Scientist: The target is an EscN ATPase C-terminal domain-containing protein from a Spirochaetota type III secretion system: MTGPVTQKAMGILRRLVATYEESEDMINIGAYVKGSNPAIDEAISKRQAIEEFLIQAVEEQSTTVETLRRLGEIAGLSIPSAEIGAYDHGSMAVVLGAGLTSP

The starting binder is this nanobody: QVQLQESGGGLVQPGGSLRLSCAASGTISSIILMGWYRQAPGKERELVASIFSSGHTQYAESVEGRFTISRDNVKNTLYLQMNSLKPEDTAMYYCRDIIRDSWGQGTQVTVSS

Computed backbone of the complex, before any changes:
């Protein structure tokens, strides 16, 4: 079970990932001009932080508290401490699958 | 939304090898995190191996040292090389775009003496 602010933060992360993937073809053919689309610029600028977050979360190299704090920083949200208890079960599958993973 | 198609499953003896393939409709190198999952009869799907667009890889403890996840950007294909196969590796194997939650249809691997 994931808290509502955590779910929103994961949704923002997924949007940033999707924006990057959908824009990469445009970038590759030279059609994208840096600064022309704030959403694309944000996705590009956060790509490395998102990957580092995912690596640490998948490898369980960070505490649940630190993991959710970093997710909040990427998403621009303050995740309430009450939601941290919902992730104390420690499952990386829960973080990655918040609301979207088939059983 | 990327479309994924697995292949390469089959029947193999213990100690044998198989290489699974996953073809993607989109550019595979741009997908931030892909993985192989497996589901044995009566069990939940479990992550077997994952690979980041940067090339960083991770493995379940049960397969580390025996399985290798890789991708070929020219062929636009994700692979799982499975060596030293054991009966407990018998499962349906799926590839997945983990963050966007897109799954292939699966390919059966059966390890039987």

How does it sit?

Colleague: These structures and binding outcomes are all computed, not measured. Numbering runs sequentially along each chain, without an antibody scheme. The nanobody lies across a helical surface, where its Ile32, Phe52 and Ile99 meet a hydrophobic patch that includes the target's Val17, Ile50, Leu54 and Ile55. Around that patch, the binder's Ser30, Ser54 and His56 hydrogen-bond to the target's Glu24, Glu51 and Glu59 respectively, and its Arg100 forms salt bridges with the target's Glu21 and Glu22.

Scientist: Does F52I, in CDR2, bring about stronger binding than the starting design's?

Colleague: No, predicted binding weakens sharply. The phenylalanine rests against the target's Glu51, Leu54 and Ile55, whereas the isoleucine variant cannot be placed reliably. Its contacts are therefore unknown, though a smaller, branched side chain may be a poor substitute for a broad ring. The starting design remains the working design.

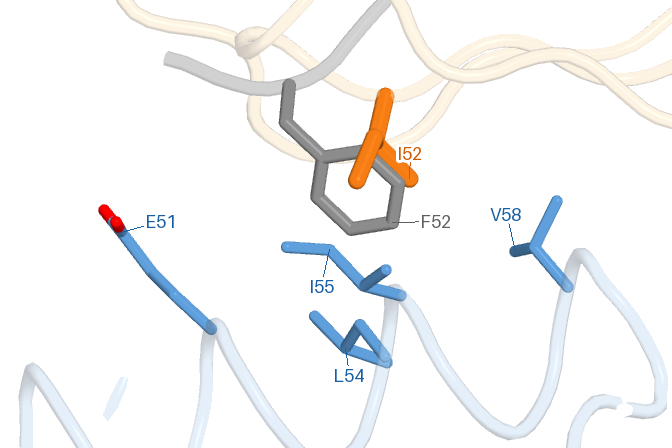
F52I near the target's Glu51, Leu54, Ile55 and Val58, with the old side chain gray, the new one orange and target residues blue. Only one of the repeated predictions is pictured each time, with dashes for its possible hydrogen bonds; some don't hold up in repeat predictions, and the text doesn't count them.

Scientist: Does S29R/I98V leave binding intact?

Colleague: Yes, and it is predicted to improve it. In CDR1, Ser29 has no lasting contact, while arginine forms a salt bridge with the target's Asp25. In CDR3, Ile98 skims the target's Leu96, and valine skims both Leu96 and Met92. The binder's Ser53 also gains a hydrogen bond to the target's Arg47, although Arg100 loses its bridge to Glu22. Neither replacement can take the credit alone, and both enter the working design.

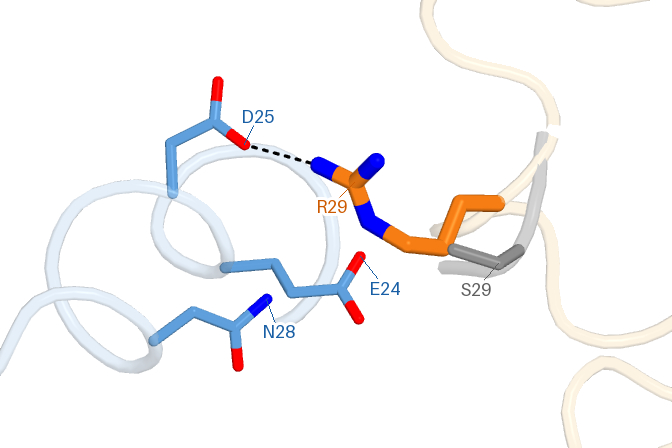
S29R beside the target's Glu24, Asp25 and Asn28.

Scientist: Does Q58Y undermine what the working design already does well?

Colleague: No, the predictions say it builds on it. This CDR2 glutamine hydrogen-bonds to the target's Glu59 and Ile55 backbone. Tyrosine gives up those bonds but still lies against the target's Val58 and Glu59. Its ring probably covers that surface better, and exposed hydrogen bonds often add little because water competes for them. Tyr58 is carried forward.

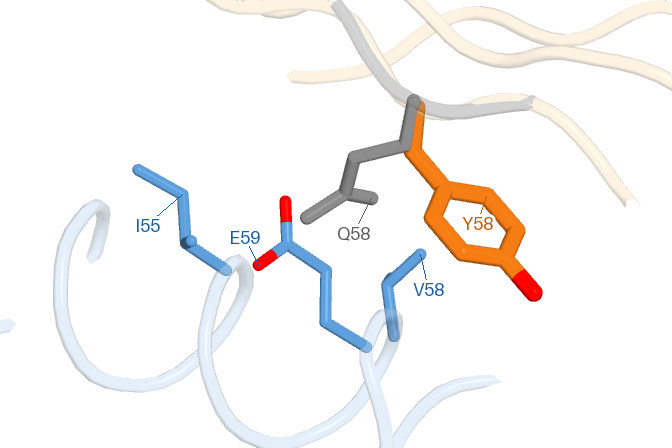
Q58Y with the target's Ile55, Val58 and Glu59.

Scientist: Does I31R, in CDR1, reduce affinity?

Colleague: No, predicted affinity seems steady. Isoleucine only brushes the target's Glu21. Arginine leans on it more fully, but forms no salt bridge, and the binder's Ser30 loses its own contact with that glutamate. The changes may cancel, and Ile31 stays.

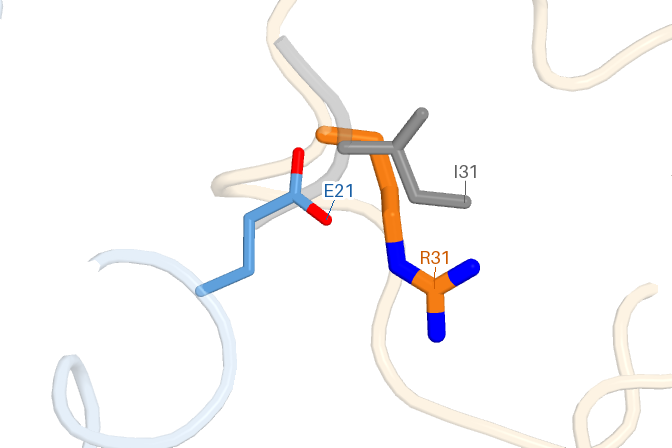
I31R next to the target's Glu21.

Scientist: What would you expect S30I to do to the strength of binding?

Colleague: Probably weaken it greatly. This CDR1 serine nestles against the target's Glu21 and Glu24, with its backbone hydrogen-bonded to Arg47. Isoleucine merely grazes the acidic residues and loses that bond. The nanobody shifts, pulling its Ile32 away from the target's Arg47, Glu51 and Leu54. The spot appears too tight for so much bulk, so the working design keeps serine.

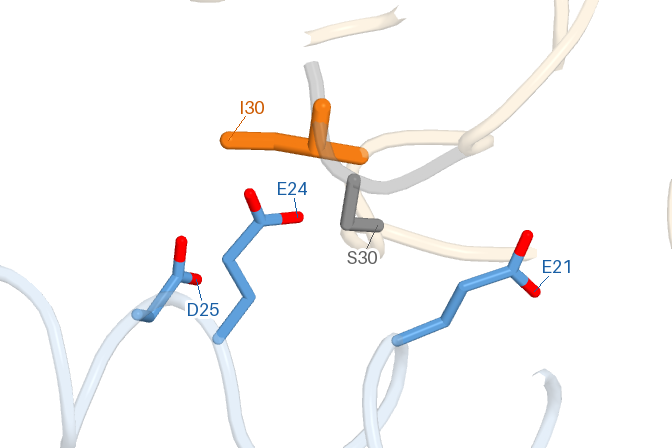
S30I among the target's Glu21, Glu24 and Asp25.

Scientist: If we make R96V, in CDR3, do we lose affinity?

Colleague: No, computed affinity is kept. The arginine hydrogen-bonds to the backbone of the target's Leu96, while valine makes no consistent contact. That peripheral bond seems dispensable, but removing it gains nothing, so Arg96 stays.

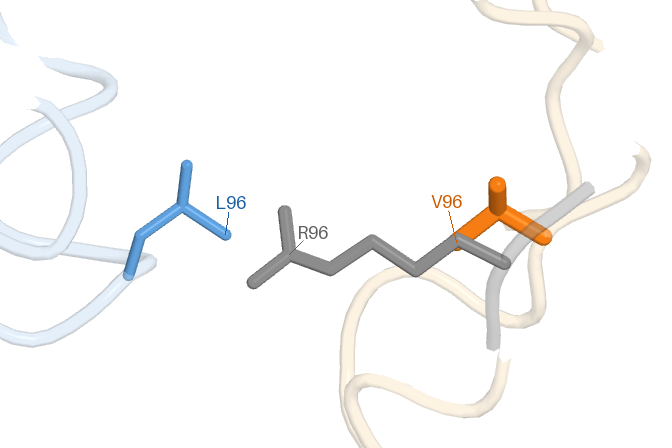
The binder's R96V near the target's Leu96.

Scientist: Does I99A bind more strongly than the working design?

Colleague: No, modelled binding weakens. This CDR3 isoleucine fits against the target's Arg14, Val17 and Leu54. Alanine makes only a backbone hydrogen bond to Arg14, and its methyl group is presumably too short to cover the hydrophobic surface. We keep Ile99.

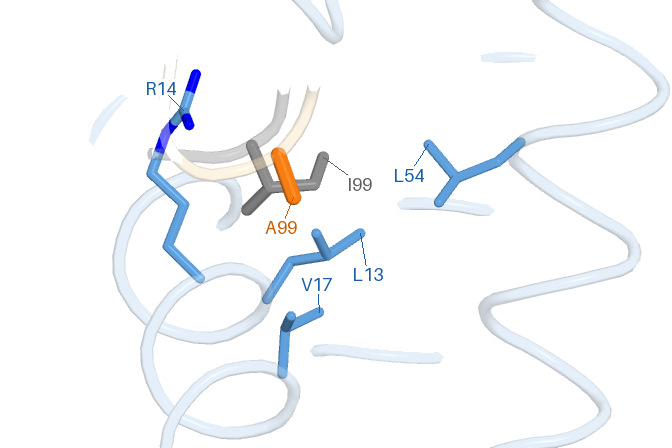
I99A facing the target's Leu13, Arg14, Val17 and Leu54.

Scientist: On the current working design, does F52I leave binding intact?

Colleague: No, it severely impairs predicted binding. Phenylalanine here spans the target's Glu51, Leu54, Ile55 and Val58, while isoleucine reaches just Leu54 and Ile55. The binder changes position, and its Ser30 leaves the target's Glu21 and Glu24. The ring may help seat the whole nanobody, and it stays.

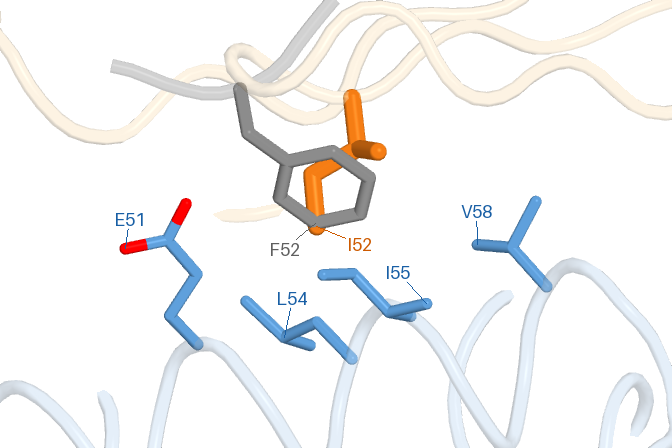
F52I with the target's Glu51, Leu54, Ile55 and Val58.

Scientist: Does I32P, in CDR1, undermine the working design?

Colleague: Yes, badly, according to the prediction. Isoleucine sits among the target's Val17, Arg47, Ile50, Glu51 and Leu54, and its backbone hydrogen-bonds to Glu21. Proline retains only Val17. It has less reach and no backbone NH to donate, which probably costs both the packing and the bond. Ile32 remains.

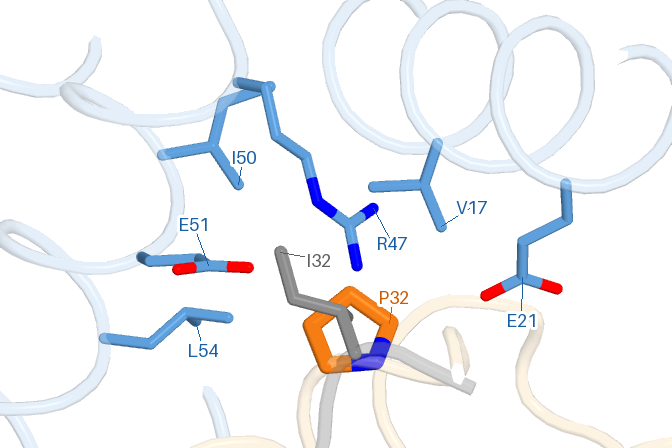
I32P amid the target's Val17, Glu21, Arg47, Ile50, Glu51 and Leu54.

Scientist: Does R29M lower the binder's affinity?

Colleague: No, modelled affinity holds steady. Methionine loses the salt bridge to the target's Asp25 and only lightly meets Glu24, while the binder's Ser30 gains a hydrogen bond to Glu24. That may compensate, but it also cautions against attributing the gain from S29R/I98V to the bridge alone. Arg29 stays.

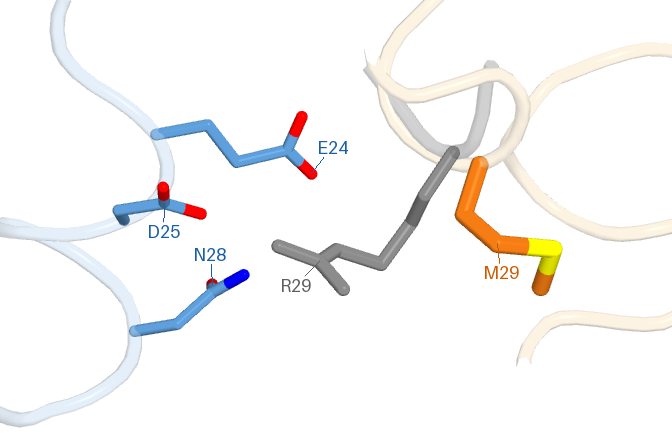
R29M beside the target's Glu24, Asp25 and Asn28.

Scientist: What would you expect from F52L?

Colleague: Probably much weaker binding. Like isoleucine, leucine holds the target's Leu54 and Ile55 but misses Glu51 and Val58. The binder's Ser54 also loses its hydrogen bond to Glu51, and Tyr58 comes away from the target's Glu59. Being hydrophobic seems insufficient here without the ring's breadth, so we keep Phe52.

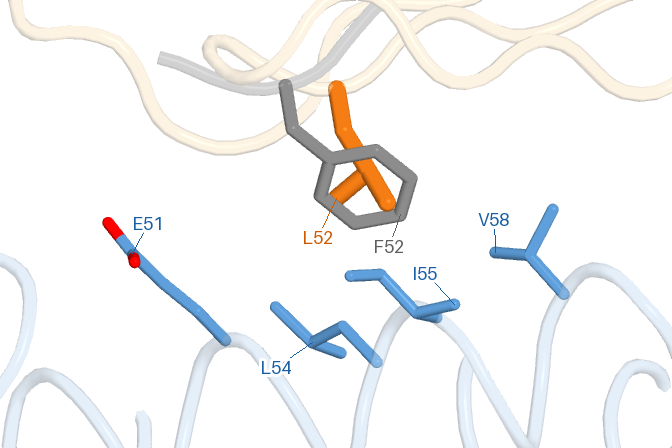
F52L against the target's Glu51, Leu54, Ile55 and Val58.

Scientist: If we make S30A, do we lose affinity?

Colleague: No, we are predicted to gain it. Alanine preserves serine's contacts with the target's Glu21 and Glu24 and the backbone bond to Arg47, and the binder's Arg29 now settles against Glu24. Dropping the hydroxyl may allow a closer fit, or spare the cost of stripping water from it. Ala30 joins the working design.

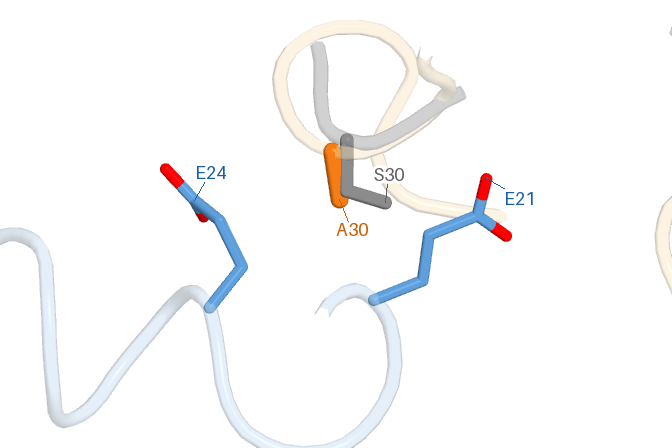
S30A with the target's Glu21 and Glu24.

Scientist: Does I32F bring about stronger binding?

Colleague: No, computed binding is far weaker. Phenylalanine keeps all of isoleucine's partners and adds packing against the target's Glu21. However, the binder's Arg29 and Ala30 both lose contact with the target's Glu24, including a salt bridge from Arg29. The ring may crowd the site and displace the loop, though the contacts only partly explain so large a drop. Ile32 stays.

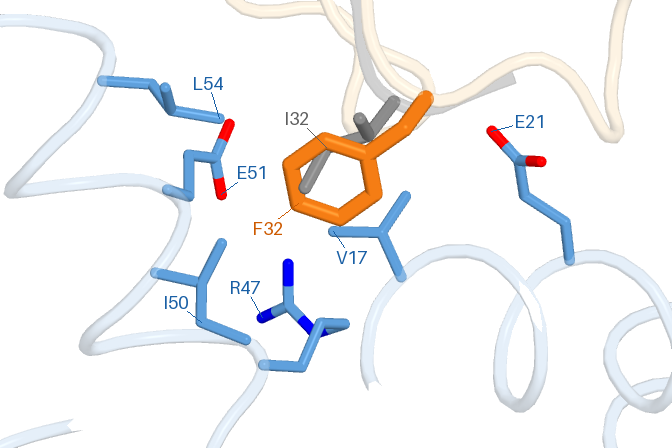
I32F surrounded by the target's Val17, Glu21, Arg47, Ile50, Glu51 and Leu54.

Scientist: Does S50W, in CDR2, leave binding intact?

Colleague: No, it is predicted to impair it. Serine hardly reaches the target's Val58, whereas tryptophan presses against it. Despite further new contacts elsewhere, the binder loses Arg29's bridge to the target's Asp25 and Ser53's hydrogen bond to Arg47. The large ring may nudge the binder off those partners, so we keep Ser50.

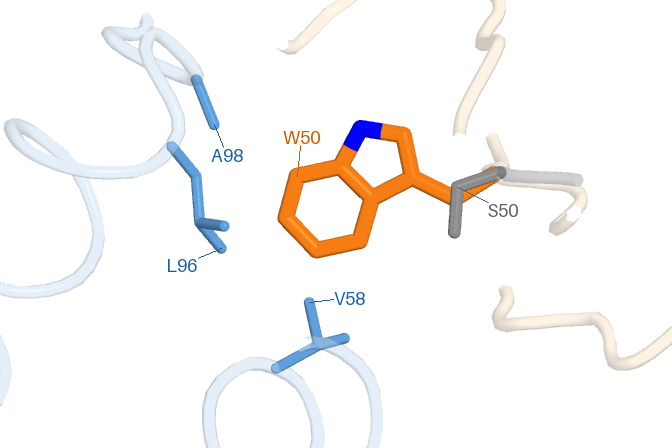
S50W near the target's Val58, Leu96 and Ala98.

Scientist: Does I99M undermine the working design?

Colleague: No, it keeps pace in the predictions. Methionine covers the target's Arg14, Val17 and Leu54 as isoleucine does, and adds a backbone hydrogen bond to Arg14. Taken with the alanine variant, this suggests that hydrophobic reach matters more here than exact shape. With no clear gain, Ile99 remains.

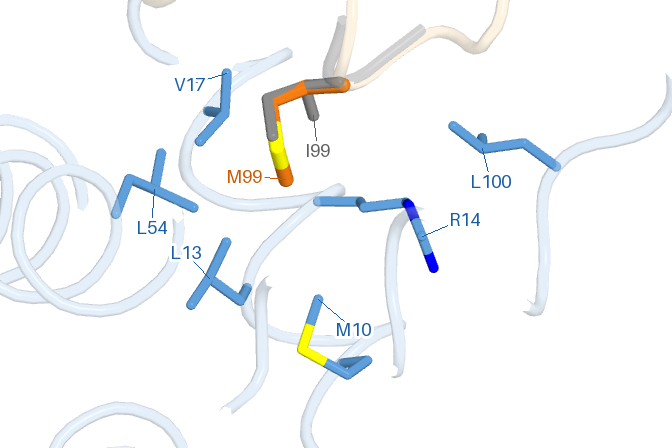
I99M among the target's Met10, Leu13, Arg14, Val17, Leu54 and Leu100.

Scientist: Does S53D, in CDR2, reduce affinity?

Colleague: Yes, predicted affinity seems to fall steeply. Serine hydrogen-bonds to the target's Arg47, but the aspartate variant yields no trustworthy bound arrangement. Aspartate could in principle pair with that arginine, yet the target's Glu51 is also close and might repel it. That explanation is tentative, and Ser53 stays.

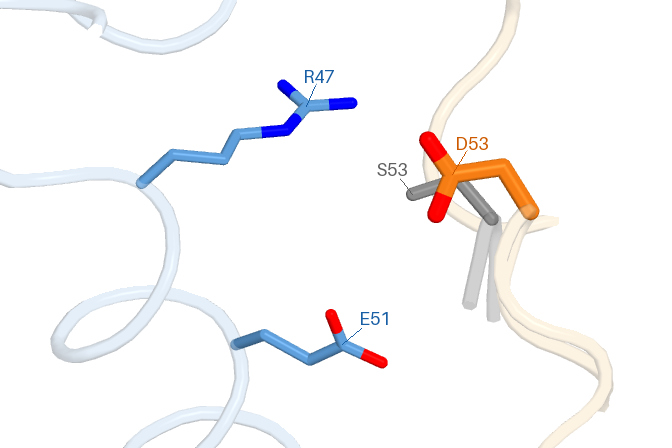
S53D laid onto the earlier design's pose, beside the target's Arg47 and Glu51.

Scientist: What would you expect A30T/I32V to do to binding?

Colleague: Probably weaken it. Threonine keeps alanine's contacts, but valine, a carbon shorter than isoleucine, no longer reaches the target's Ile50 and Glu51. The binder's Arg29 also loses its packing against the target's Glu24. An underfilled site at 32 or crowding at 30 could be responsible, and this variant cannot separate them. Neither replacement is kept.

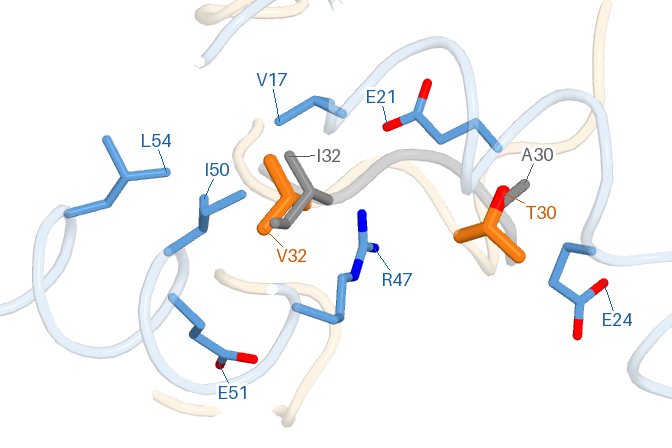
A30T/I32V with the target's Val17, Glu21, Glu24, Arg47, Ile50, Glu51 and Leu54.

Scientist: If we make I31R now that Ala30 is in place, do we lose affinity?

Colleague: No, predicted affinity is about the same. Both side chains just skim the target's Glu21, while the binder's Phe52 picks up contact with Val58. Placing a positive charge near a glutamate does not guarantee a salt bridge. Ile31 stays.

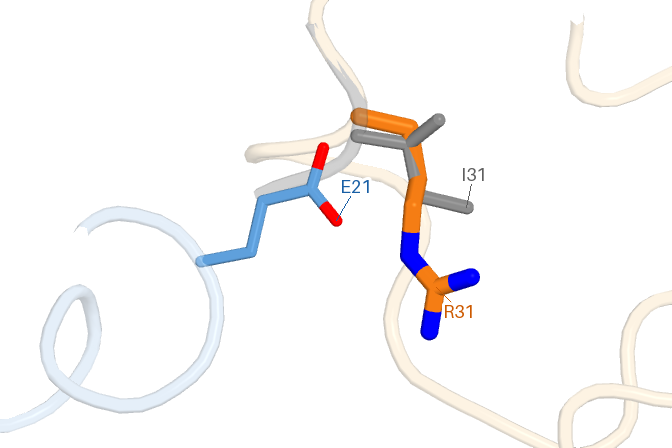
I31R alongside the target's Glu21.

Scientist: Which design comes out best overall?

Colleague: The one carrying S29R/S30A/Q58Y/I98V. It has a confidently modelled interface and is predicted to bind far better than the start.

Its sequence is: QVQLQESGGGLVQPGGSLRLSCAASGTIRAIILMGWYRQAPGKERELVASIFSSGHTYYAESVEGRFTISRDNVKNTLYLQMNSLKPEDTAMYYCRDVIRDSWGQGTQVTVSS

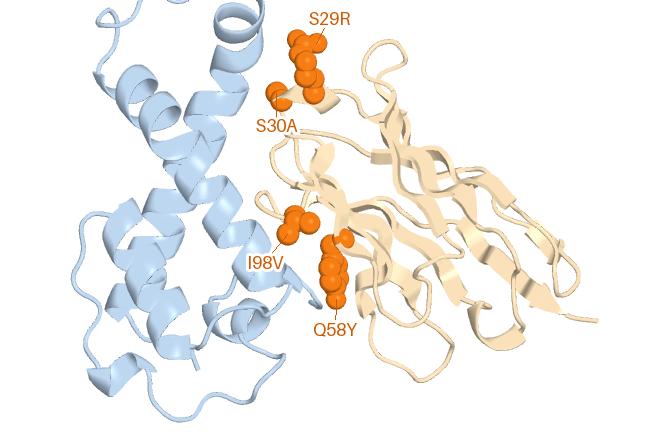
The whole final complex, with the target pale blue, the binder pale orange and side chains that differ from the start as orange spheres.

Scientist: So what does this target want from a binder?

Colleague: The predictions favor well-fitted hydrophobic side chains over the target's Val17, Ile50, Leu54 and Ile55. On the binder, that means phenylalanine's broad ring at 52, isoleucine at 32 with its backbone free to bond to the target's Glu21, and isoleucine or methionine at 99.

Around that core, they favor a small residue at 30, with alanine the best of those tried, serine at 53 facing the target's Arg47, and tyrosine at 58 over the target's Val58 and Glu59. Arginine at 29 suits the target's Glu24 and Asp25, though methionine fares similarly where compared. Binder positions 31 and 96 tolerate the replacements tried.

The predictions argue against leucine or isoleucine at 52, proline or phenylalanine at 32, bulk at 30 or 50, alanine at 99 and aspartate at 53. They favor a new contact only when the rest of the interface stays well seated.